A surface that mixes acidic side chains, exposed aromatic rings and open stretches of backbone sets a binder competing tasks. It must cover the nonpolar patches while giving a partner to each polar group it takes out of water. The site considered here, on a cysteine-rich CPCC domain-containing protein from Bacteroidota, poses this problem to an antibody Fv. All structures and binding effects described here are inferred by computation, not observed in experiments.

Target sequence: MSNKNNKKHACPCCGYYTLNDNVGHTFQLCLVCYWEDDGIQFGDPSYEGGANRVSLIQAKENFKSFGASEREFLQYVRRPLKEEN

Starting antibody: VH: QVQLLESGGKLVKPGGSLRLSCAASGFNIEKYAMIWIRQAPGKGLEWISYISPSGSSQIYADSLMGRFTISRDNAKNSLYLQMNSLRTEDTAVYYCARMATSDYDDSVNVNGIDHWGQGTLVTVSS VL: DIVMTQSPLSLPVTPGEPASISCRSSQSLVYSDGDNLLEWYLQKPGQSPQLLIYLGSNRYSGVPDRFSGSGSGTDFTLKISRVEAEDAGVYYCMQGHQYPFTFGGGTKVEIK

Predicted starting complex, target first:
């Protein structure tokens, strides 16, 4: 029985459990911070201009500072769901 | 049912411009990165552009930078390709396509390009 | 850019016989988690491409088990254990390891 495989995994930007699979190259969009899981940027956290305009390093700093990977996404992000903590 | 339908392909002269459209149905485009891929007559596939789910980041094949612009309108569930300074070597069928994600409908661990449109033919000829 | 090289260019096959298609990359496609960032697509005559195999060896939903992908690093193989008429078309590999993503040149499978 393939039974618990729908566990969420932590977004590399915000740390909330918003992703359906092991991070790195899933191409999923985290709805809490609006980071897209780009394998090139995950493997090279200083890489700018991949699926995300900012690097993973910058996105983490942005999330801590104002709650999204970039300011323009503040209107789109949501608080994490209870199960995403 | 996921569907992607390209339109706007036609005959244009070299140096001309053309805008391609892609209408998506059966899913919300806003959750997905989208891409354009082209195929010259009798030739292979060439990835040409990528746009992030929000539209904030775009990536182009090196040879096309500056002439083509990818965009999306998530409210209209649509993807676009603006093509300028067209050359005869741009003659191709242009495909709109969706990047797979490990999404919420039990499609875990999928990677690659999981849905393609029917394509629209662009012919650049004098 | 990562160059993807496929062989053979053309592969005539009698129905019921096996087929094997090679794809080689100019650089390793192994990601740090051990996954190979390599996909296979089939473009049937008159149709747009469709995903067959992702991450080197995983069959996409609805793809028959006669299709299998194998290989790692720079050398990849798509096998069809018993070719059927509906398998005719052009097979492409694609790497997702670096931008720009690049395809192989294609292998045309023809049914005799």
């Amino acid at each position: 029985m393939s039974n618990k495989n729908n566990k969420k995994h932590a977004c590399p930007c915000c740390g909330y459990y918003t992703l359906n699979d092991n991070v790195g190259h899933t191409f999923q969009l985290c709805l809490v911070c609006y980071w897209e899981d780009d394998g090139i940027q995950f493997g090279d956290p200083s890489y700018e201009g991949g699926a995300n305009r900012v690097s993973l390093i910058q996105a983490k700093e942005n999330f801590k500072s104002f709650g999204a990977s970039e300011r323009e996404f503040l209107q789109y992000v949501r608080r994490p769901l209870k199960e995403e903590n | 049912q996921v569907q992607l339908l390209e339109s706007g392909g036609k005959l244009v002269k070299p140096g001309g411009s053309l805008r391609l459209s892609c209408a998506a149905s059966g899913f919300n485009i806003e959750k997905y990165a989208m891409i354009w891929i082209r195929q010259a007559p009798g030739k292979g596939l060439e990835w040409i552009s990528y746009i992030s789910p929000s539209g904030s980041s775009q990536i182009y094949a090196d040879s096309l930078m500056g002439r083509f612009t990818i965009s999306r309108d998530n409210a209209k569930n649509s993807l676009y390709l603006q093509m300028n300074s067209l050359r005869t070597e741009d003659t191709a069928v242009y495909y709109c396509a969706r990047m797979a994600t490990s999404d919420y409908d039990d499609s875990v661990n999928v990677n690659g390009i999981d849905h393609w449109g029917q394509g629209t033919l662009v012919t650049v000829s004098s | 850019d990562i160059v993807m090289t496929q062989s053979p260019l053309s592969l005539p096959v009698t129905p019921g016989e096996p087929a094997s298609i090679s794809c080689r990359s100019s650089q390793s496609l192994v990601y740090s988690d051990g996954d190979n960032l390599l996909e296979w697509y089939l473009q049937k005559p008159g149709q747009s491409p469709q995903l067959l195999i992702y991450l080197g060896s995983n069959r996409y939903s609805g793809v028959p088990d006669r299709f299998s992908g194998s290989g790692s690093g720079t050398d990849f193989t798509l096998k069809i254990s018993r070719v059927e008429a509906e398998d005719a078309g052009v097979y492409y590999c694609m790497q997702g390891h670096q931008y720009p993503f690049t395809f192989g040149g294609g292998t045309k499978v023809e049914i005799k």

Numbering runs sequentially along each chain. Antibody residues are labelled heavy or light, and unlabelled residues belong to the target. Each mutant is compared with the baseline, the best design so far, which is initially the starting antibody.

## Mutant 1: a ring in CDR-L1

Light Asp35→Tyr leaves the modelled interaction about as strong as before. The aspartate lies against target His25 and hydrogen-bonds to it, whereas the tyrosine only grazes His25 and Asn22. Elsewhere, heavy Pro53 loses contact with Leu29, and heavy Ser102 loses its bond to Asp21. The aspartate's bond seems dispensable, perhaps because light Asp33 also bonds to His25. The baseline stays.

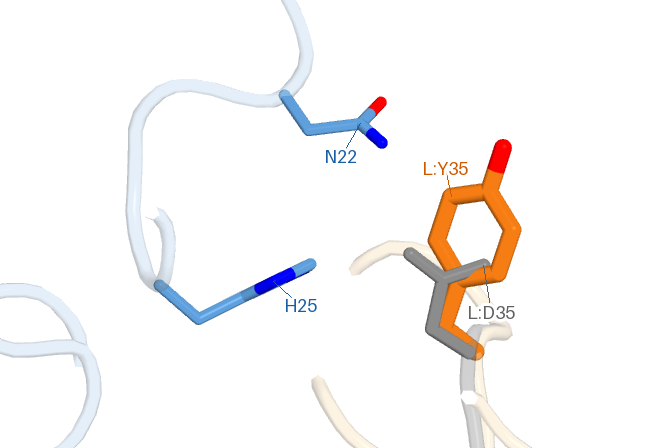
Light Asp35→Tyr near Asn22 and His25, with the old side chain gray, the new one orange and target residues blue. Each close-up shows one of several predicted models, with close polar atoms joined by dashes; the discussion ignores those that don't recur across predictions.

## Mutant 2: two light-chain loops

With light Leu37→Glu and light Tyr99→Phe, the modelled interaction gets much weaker. In the baseline, the leucine rests against His25, while the tyrosine touches Ile40 and hydrogen-bonds to Asp38. The mutant cannot be placed reliably, so its contacts are unknown. Burying a charge or removing the hydroxyl that serves Asp38 could each be costly. Neither mutation is kept.

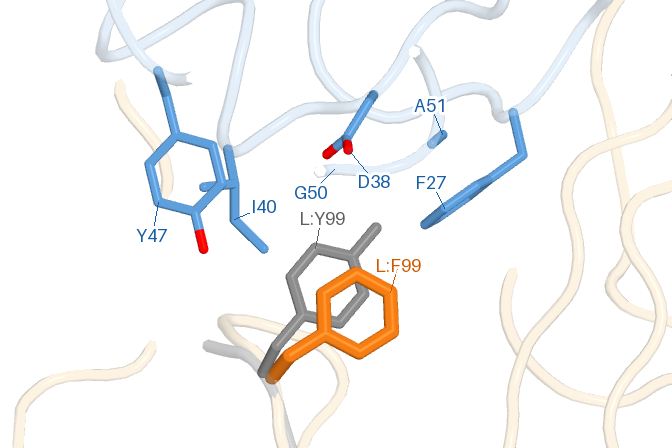
Light Tyr99→Phe near Asp38, Ile40 and Tyr47, with the mutant laid onto the earlier pose.

## Mutant 3: CDR-H2 and CDR-L1

Heavy Ser54→Met together with light Tyr31→Phe makes the modelled interaction much stronger. The serine touches Tyr34 and Phe73, and the longer methionine extends this aromatic contact to Tyr76. The phenylalanine gives up the tyrosine's hydrogen bonds to the Gly24 and Gly39 backbone, but still covers both glycines and His25 and now meets Phe42.

Heavy Ser102 trades its Asp21 bond for contact with Asn20, and heavy Pro53 leaves Leu29. Broader nonpolar contact plausibly explains the gain, though the credit cannot be divided between the mutations. This mutant becomes the baseline.

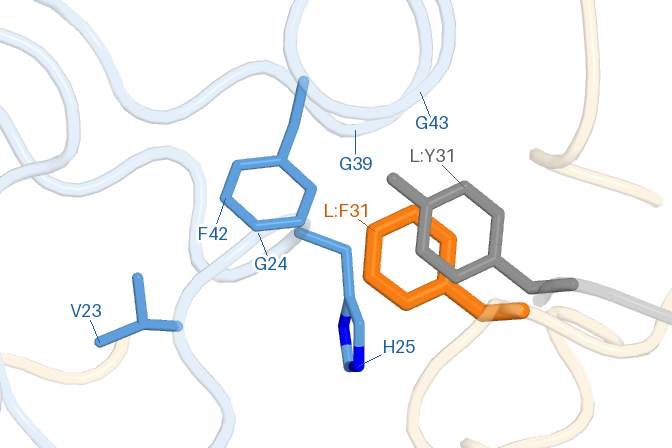
Light Tyr31→Phe among Gly24, His25, Gly39 and Phe42.

## Mutant 4: aromatics in CDR-H3

The pairing of heavy Ala100→Phe and heavy Asp106→Tyr sharply weakens the modelled interaction. The alanine skims Thr26 and Phe27, the phenylalanine only Thr26. The tyrosine brushes Asn20, where the aspartate has no lasting contact. Such faint contacts do not explain the loss, although added bulk may disturb the loop. Both mutations are dropped.

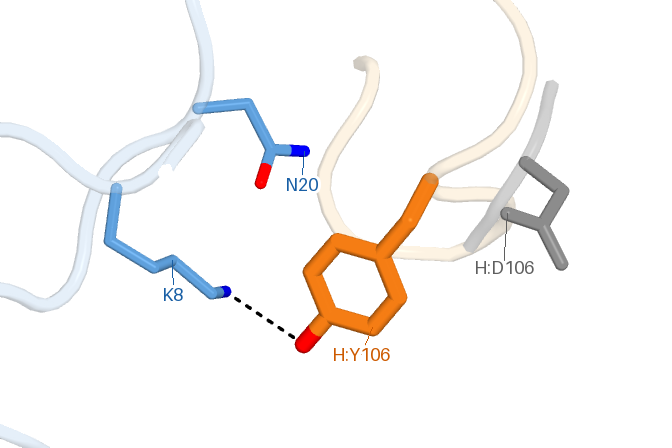
Heavy Asp106→Tyr near Lys8 and Asn20, with the old binder laid onto the new pose.

## Mutant 5: an amide and a leucine isomer

Under heavy Ala100→Gln and light Leu55→Ile, the modelled interaction gets weaker. Unlike the alanine, the glutamine lies firmly against Phe27 and bonds to the backbone of Phe27 and Gln28. The isoleucine keeps the leucine's contact with His25. Heavy Tyr104 gains Leu31, while heavy Ser102 loses Asn20. New hydrogen bonds need not repay the cost of removing water from an amide, but the cause here is unresolved. The baseline is unchanged.

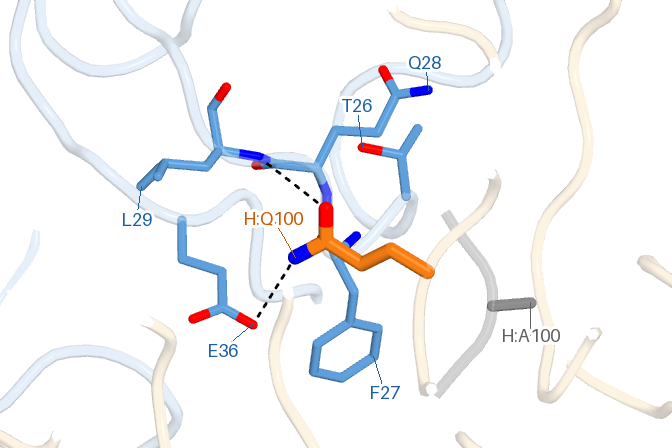
Heavy Ala100→Gln beside Thr26, Phe27 and Gln28.

## Mutant 6: a charge in CDR-L3

Light Gly96→Asp makes no appreciable difference to the modelled interaction. Both residues only skirt Ile40, so the charge probably remains too peripheral to matter. Glycine is retained.

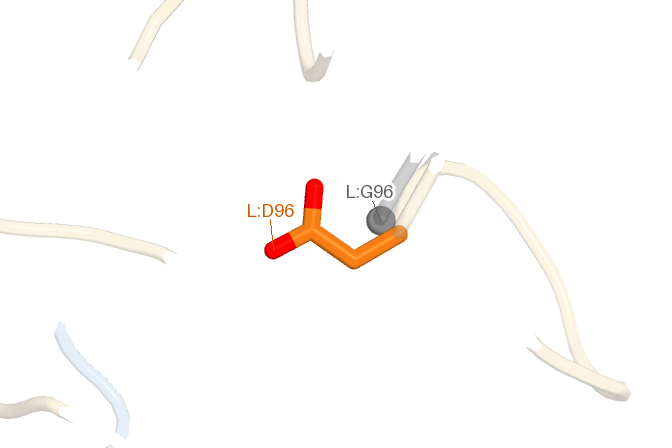
Light Gly96→Asp, with no target residue close enough to be drawn.

## Mutant 7: neighbors in CDR-H2

After heavy Met54→Val and heavy Ser56→Asn, the modelled interaction holds roughly level. The shorter valine keeps Tyr34 and Phe73 but falls short of Tyr76. The asparagine stays against Phe73, adds Glu72, and bonds to Glu70 in place of the bond from the serine's backbone to Arg53. Gains may offset losses, or both positions may be tolerant. The baseline stands.

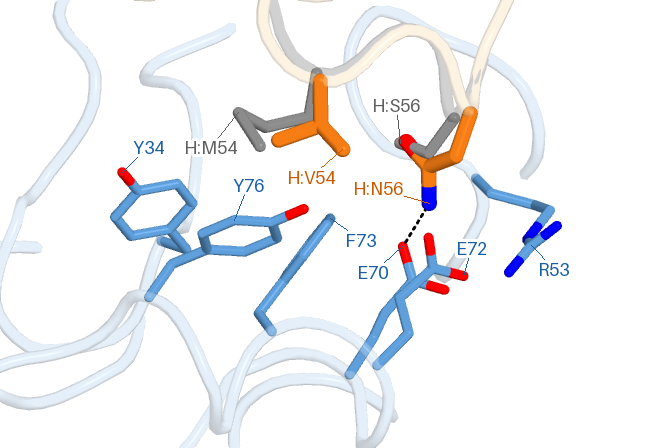
Heavy Met54→Val and Ser56→Asn near Tyr34, Arg53, Glu70, Glu72, Phe73 and Tyr76.

## Mutant 8: exchanging two aromatics

The modelled interaction gets far weaker when heavy Tyr104→Pro accompanies light Phe31→Ile. The phenylalanine spans Gly24, His25, Gly39 and Phe42, of which the isoleucine keeps only His25. A flat ring can lie closely over glycine backbone, as a branched side chain cannot, so this lost coverage is a likely cause. The proline exchanges a faint Asn20 contact for Leu31 and may also reshape CDR-H3, where heavy Ser102 now meets Gln28. Neither mutation is carried forward.

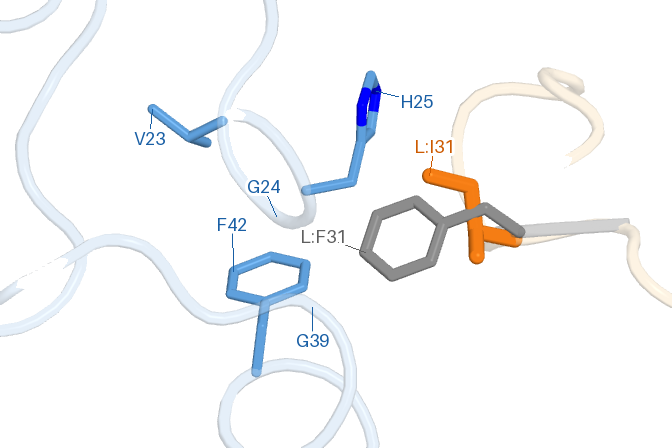
Light Phe31→Ile near Gly24, His25, Gly39 and Phe42.

## Mutant 9: the CDR-L1 aspartates

Combining light Asp33→Ser with light Asp35→Leu weakens the modelled interaction. Both aspartates hydrogen-bond to His25. The serine makes no sustained contact, and the leucine touches the histidine without bonding to it. Since light Asp35→Tyr is tolerated, His25 may need at least one carboxylate partner, or light Asp33 specifically. Both aspartates remain.

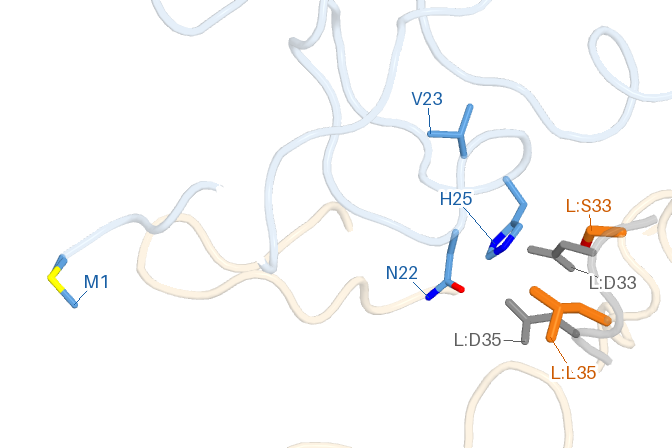
Light Asp33→Ser and Asp35→Leu near Asn22, Val23 and His25.

## Mutant 10: lysine in CDR-L3

With light Tyr99→Lys alone, the modelled interaction gets much weaker. The baseline tyrosine bonds to Asp38 and nestles against Ile40, Tyr47 and Gly50, whereas the mutant yields no trustworthy pose. Lysine could in principle pair with Asp38, but it lacks a ring, just as the earlier phenylalanine lacks a hydroxyl. The site may need both features, and the tyrosine stays.

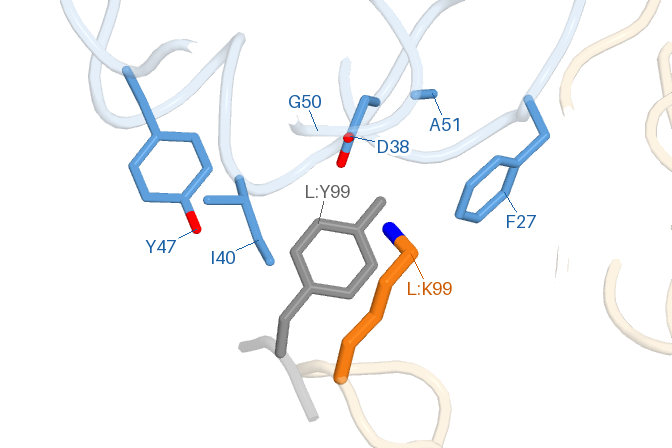
Light Tyr99→Lys near Asp38, Ile40, Tyr47 and Gly50.

## Mutant 11: a polar exchange in CDR-H3

Heavy Ser107→Asn leaves the modelled interaction essentially unchanged. The serine has no regular partner and the asparagine merely brushes Asp21, which suggests a position that mostly faces water. The mutation is not adopted.

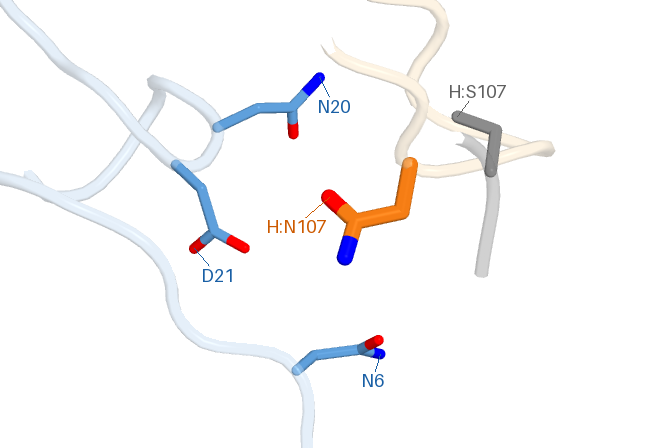
Heavy Ser107→Asn near Asn6, Asn20 and Asp21.

## Mutant 12: the base of CDR-H3

With heavy Met99→Gln, the modelled interaction gets stronger. Both side chains lie against Phe27, so the visible differences are elsewhere. Heavy Thr101 gains a hydrogen bond to the Phe27 backbone, heavy Pro53 regains Leu29, and heavy Ser57 meets Arg53, while heavy Ser102 loses its Asn20 contact. The glutamine, similar in length but polar, may help indirectly by reseating the heavy-chain loops. This mutant is the new baseline.

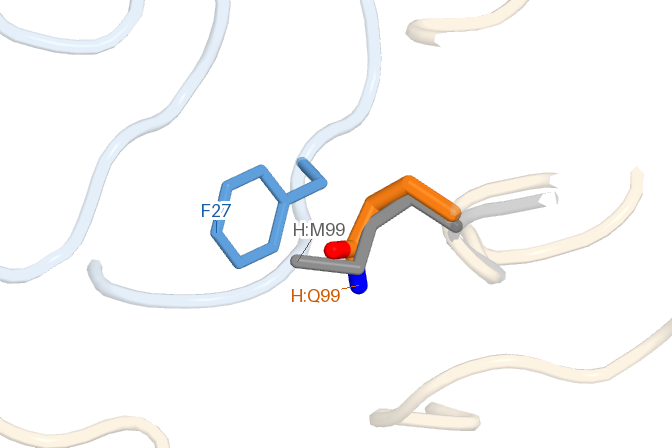
Heavy Met99→Gln beside Phe27.

## Mutant 13: two positions in CDR-L3

Light His97→Tyr plus light Phe101→Met gives a weaker modelled interaction. Histidine and tyrosine alike only graze Ile40. The phenylalanine, however, contacts both Phe27 and Ile40, while the methionine retains just a trace of the Phe27 contact. Heavy Pro53 also loses Leu29. Removal of the rigid ring is the likelier cause, though it is not tested alone. The baseline is kept.

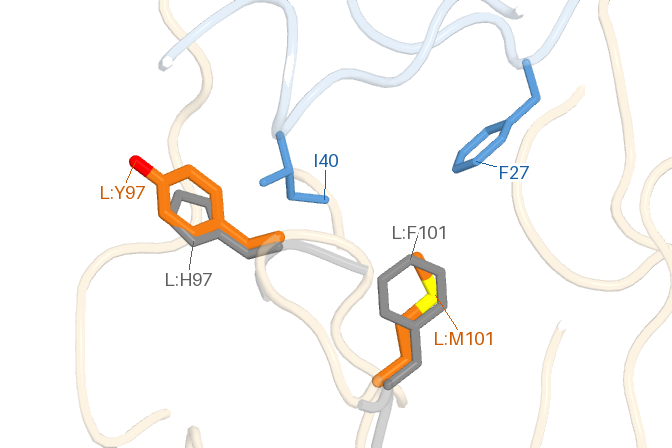
Light His97→Tyr and Phe101→Met near Phe27 and Ile40.

## Mutant 14: leucine in CDR-H3

The modelled interaction gets weaker with heavy Thr101→Leu. The threonine hydrogen-bonds to the backbone of Thr26, Phe27 and Gln28. Leucine has no hydroxyl and only skims this segment, and heavy Pro53 again loses Leu29. Exposed backbone appears to favor a small polar partner here, so the threonine remains.

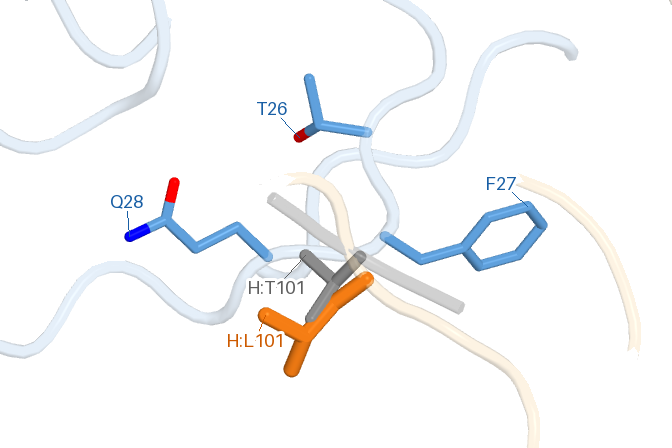
Heavy Thr101→Leu alongside Thr26, Phe27 and Gln28.

## Mutant 15: a hydroxyl in CDR-H3

Heavy Tyr104→Phe has little effect on the modelled interaction. The tyrosine lies against Gln28, and the phenylalanine against Lys8 and Asn20 instead. The ring seems to have interchangeable resting places and no need for its hydroxyl. The baseline does not change.

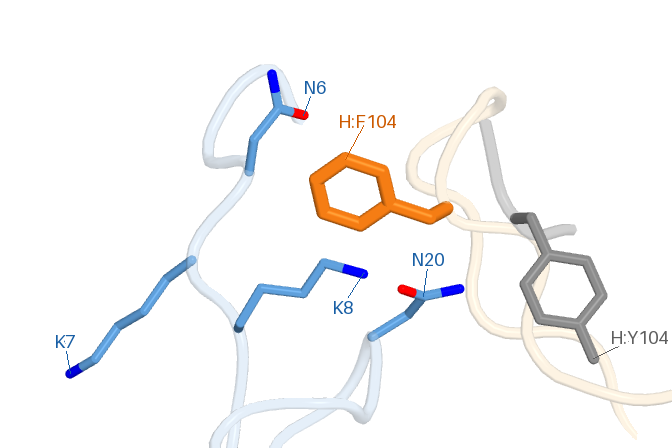
Heavy Tyr104→Phe near Lys8 and Asn20, with the old binder laid onto the new pose.

## Mutant 16: two heavy-chain loops

Heavy Pro53→Ile with heavy Asn109→Ser makes the modelled interaction much stronger. The isoleucine keeps the proline's contacts with Leu29 and Glu36 and adds a hydrogen bond from its own backbone to Glu36. Proline lacks the amide hydrogen for such a bond. Nearby, heavy Ser52 gains Ala51 and heavy Met54 gains Leu29.

The serine gives up the asparagine's contact with Asp21, heavy Ser57 loses Arg53, and light Tyr99 loses Gly50. The freed backbone donor is an attractive explanation, but neither mutation is isolated. Both are kept.

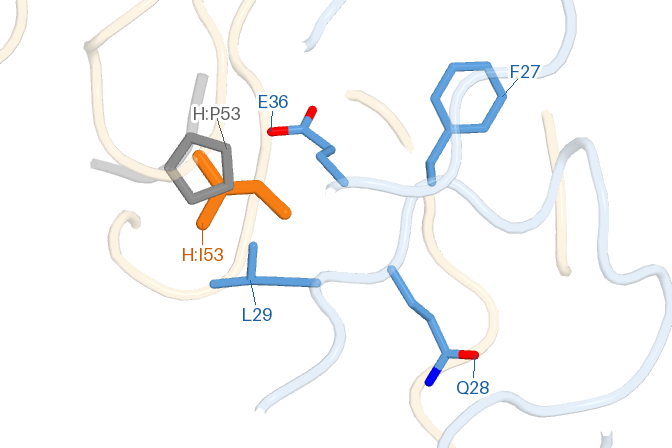
Heavy Pro53→Ile near Leu29 and Glu36.

## What the target favors

Mutant 16 is the best design overall, with a confidently predicted interface and a much stronger modelled interaction than the starting antibody. It carries heavy Pro53→Ile, Ser54→Met, Met99→Gln and Asn109→Ser, and light Tyr31→Phe.

Final antibody: VH: QVQLLESGGKLVKPGGSLRLSCAASGFNIEKYAMIWIRQAPGKGLEWISYISIMGSSQIYADSLMGRFTISRDNAKNSLYLQMNSLRTEDTAVYYCARQATSDYDDSVSVNGIDHWGQGTLVTVSS VL: DIVMTQSPLSLPVTPGEPASISCRSSQSLVFSDGDNLLEWYLQKPGQSPQLLIYLGSNRYSGVPDRFSGSGSGTDFTLKISRVEAEDAGVYYCMQGHQYPFTFGGGTKVEIK

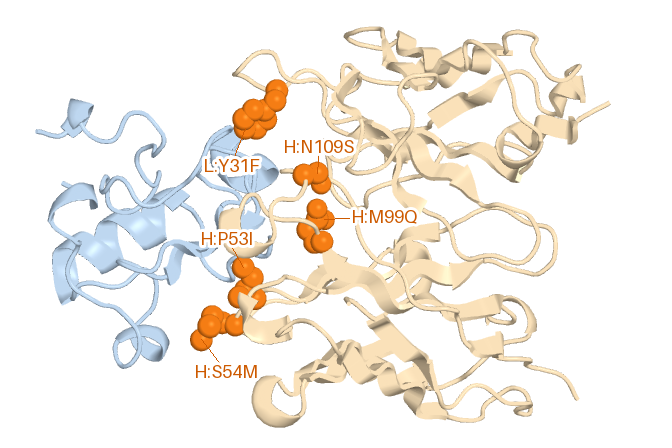
The final complex, with the target pale blue, the binder pale orange and side chains that differ from the start as orange spheres.

In the light chain, the predictions favor a flat nonpolar ring at 31 over Gly24, Gly39 and Phe42, tyrosine at 99 facing Asp38, and phenylalanine at 101 against Phe27 and Ile40. They also favor keeping a carboxylate beside His25, as light Asp33 provides.

In the heavy chain, they favor glutamine at 99 against Phe27 and threonine at 101 along the target's backbone. Paired mutations point to a nonpolar residue with a free backbone amide at heavy 53, beside Leu29 and Glu36, and a hydrophobic side chain at heavy 54 against Tyr34 and Phe73.

The predictions argue against replacing light Tyr99, removing both CDR-L1 aspartates, or putting leucine at heavy 101. Enlarging heavy Ala100, charging light 37 and removing the ring at light 31 or 101 also look unfavorable, though each is seen only alongside another mutation. The peripheral substitutions at light 96 and heavy 107 bring no predicted benefit.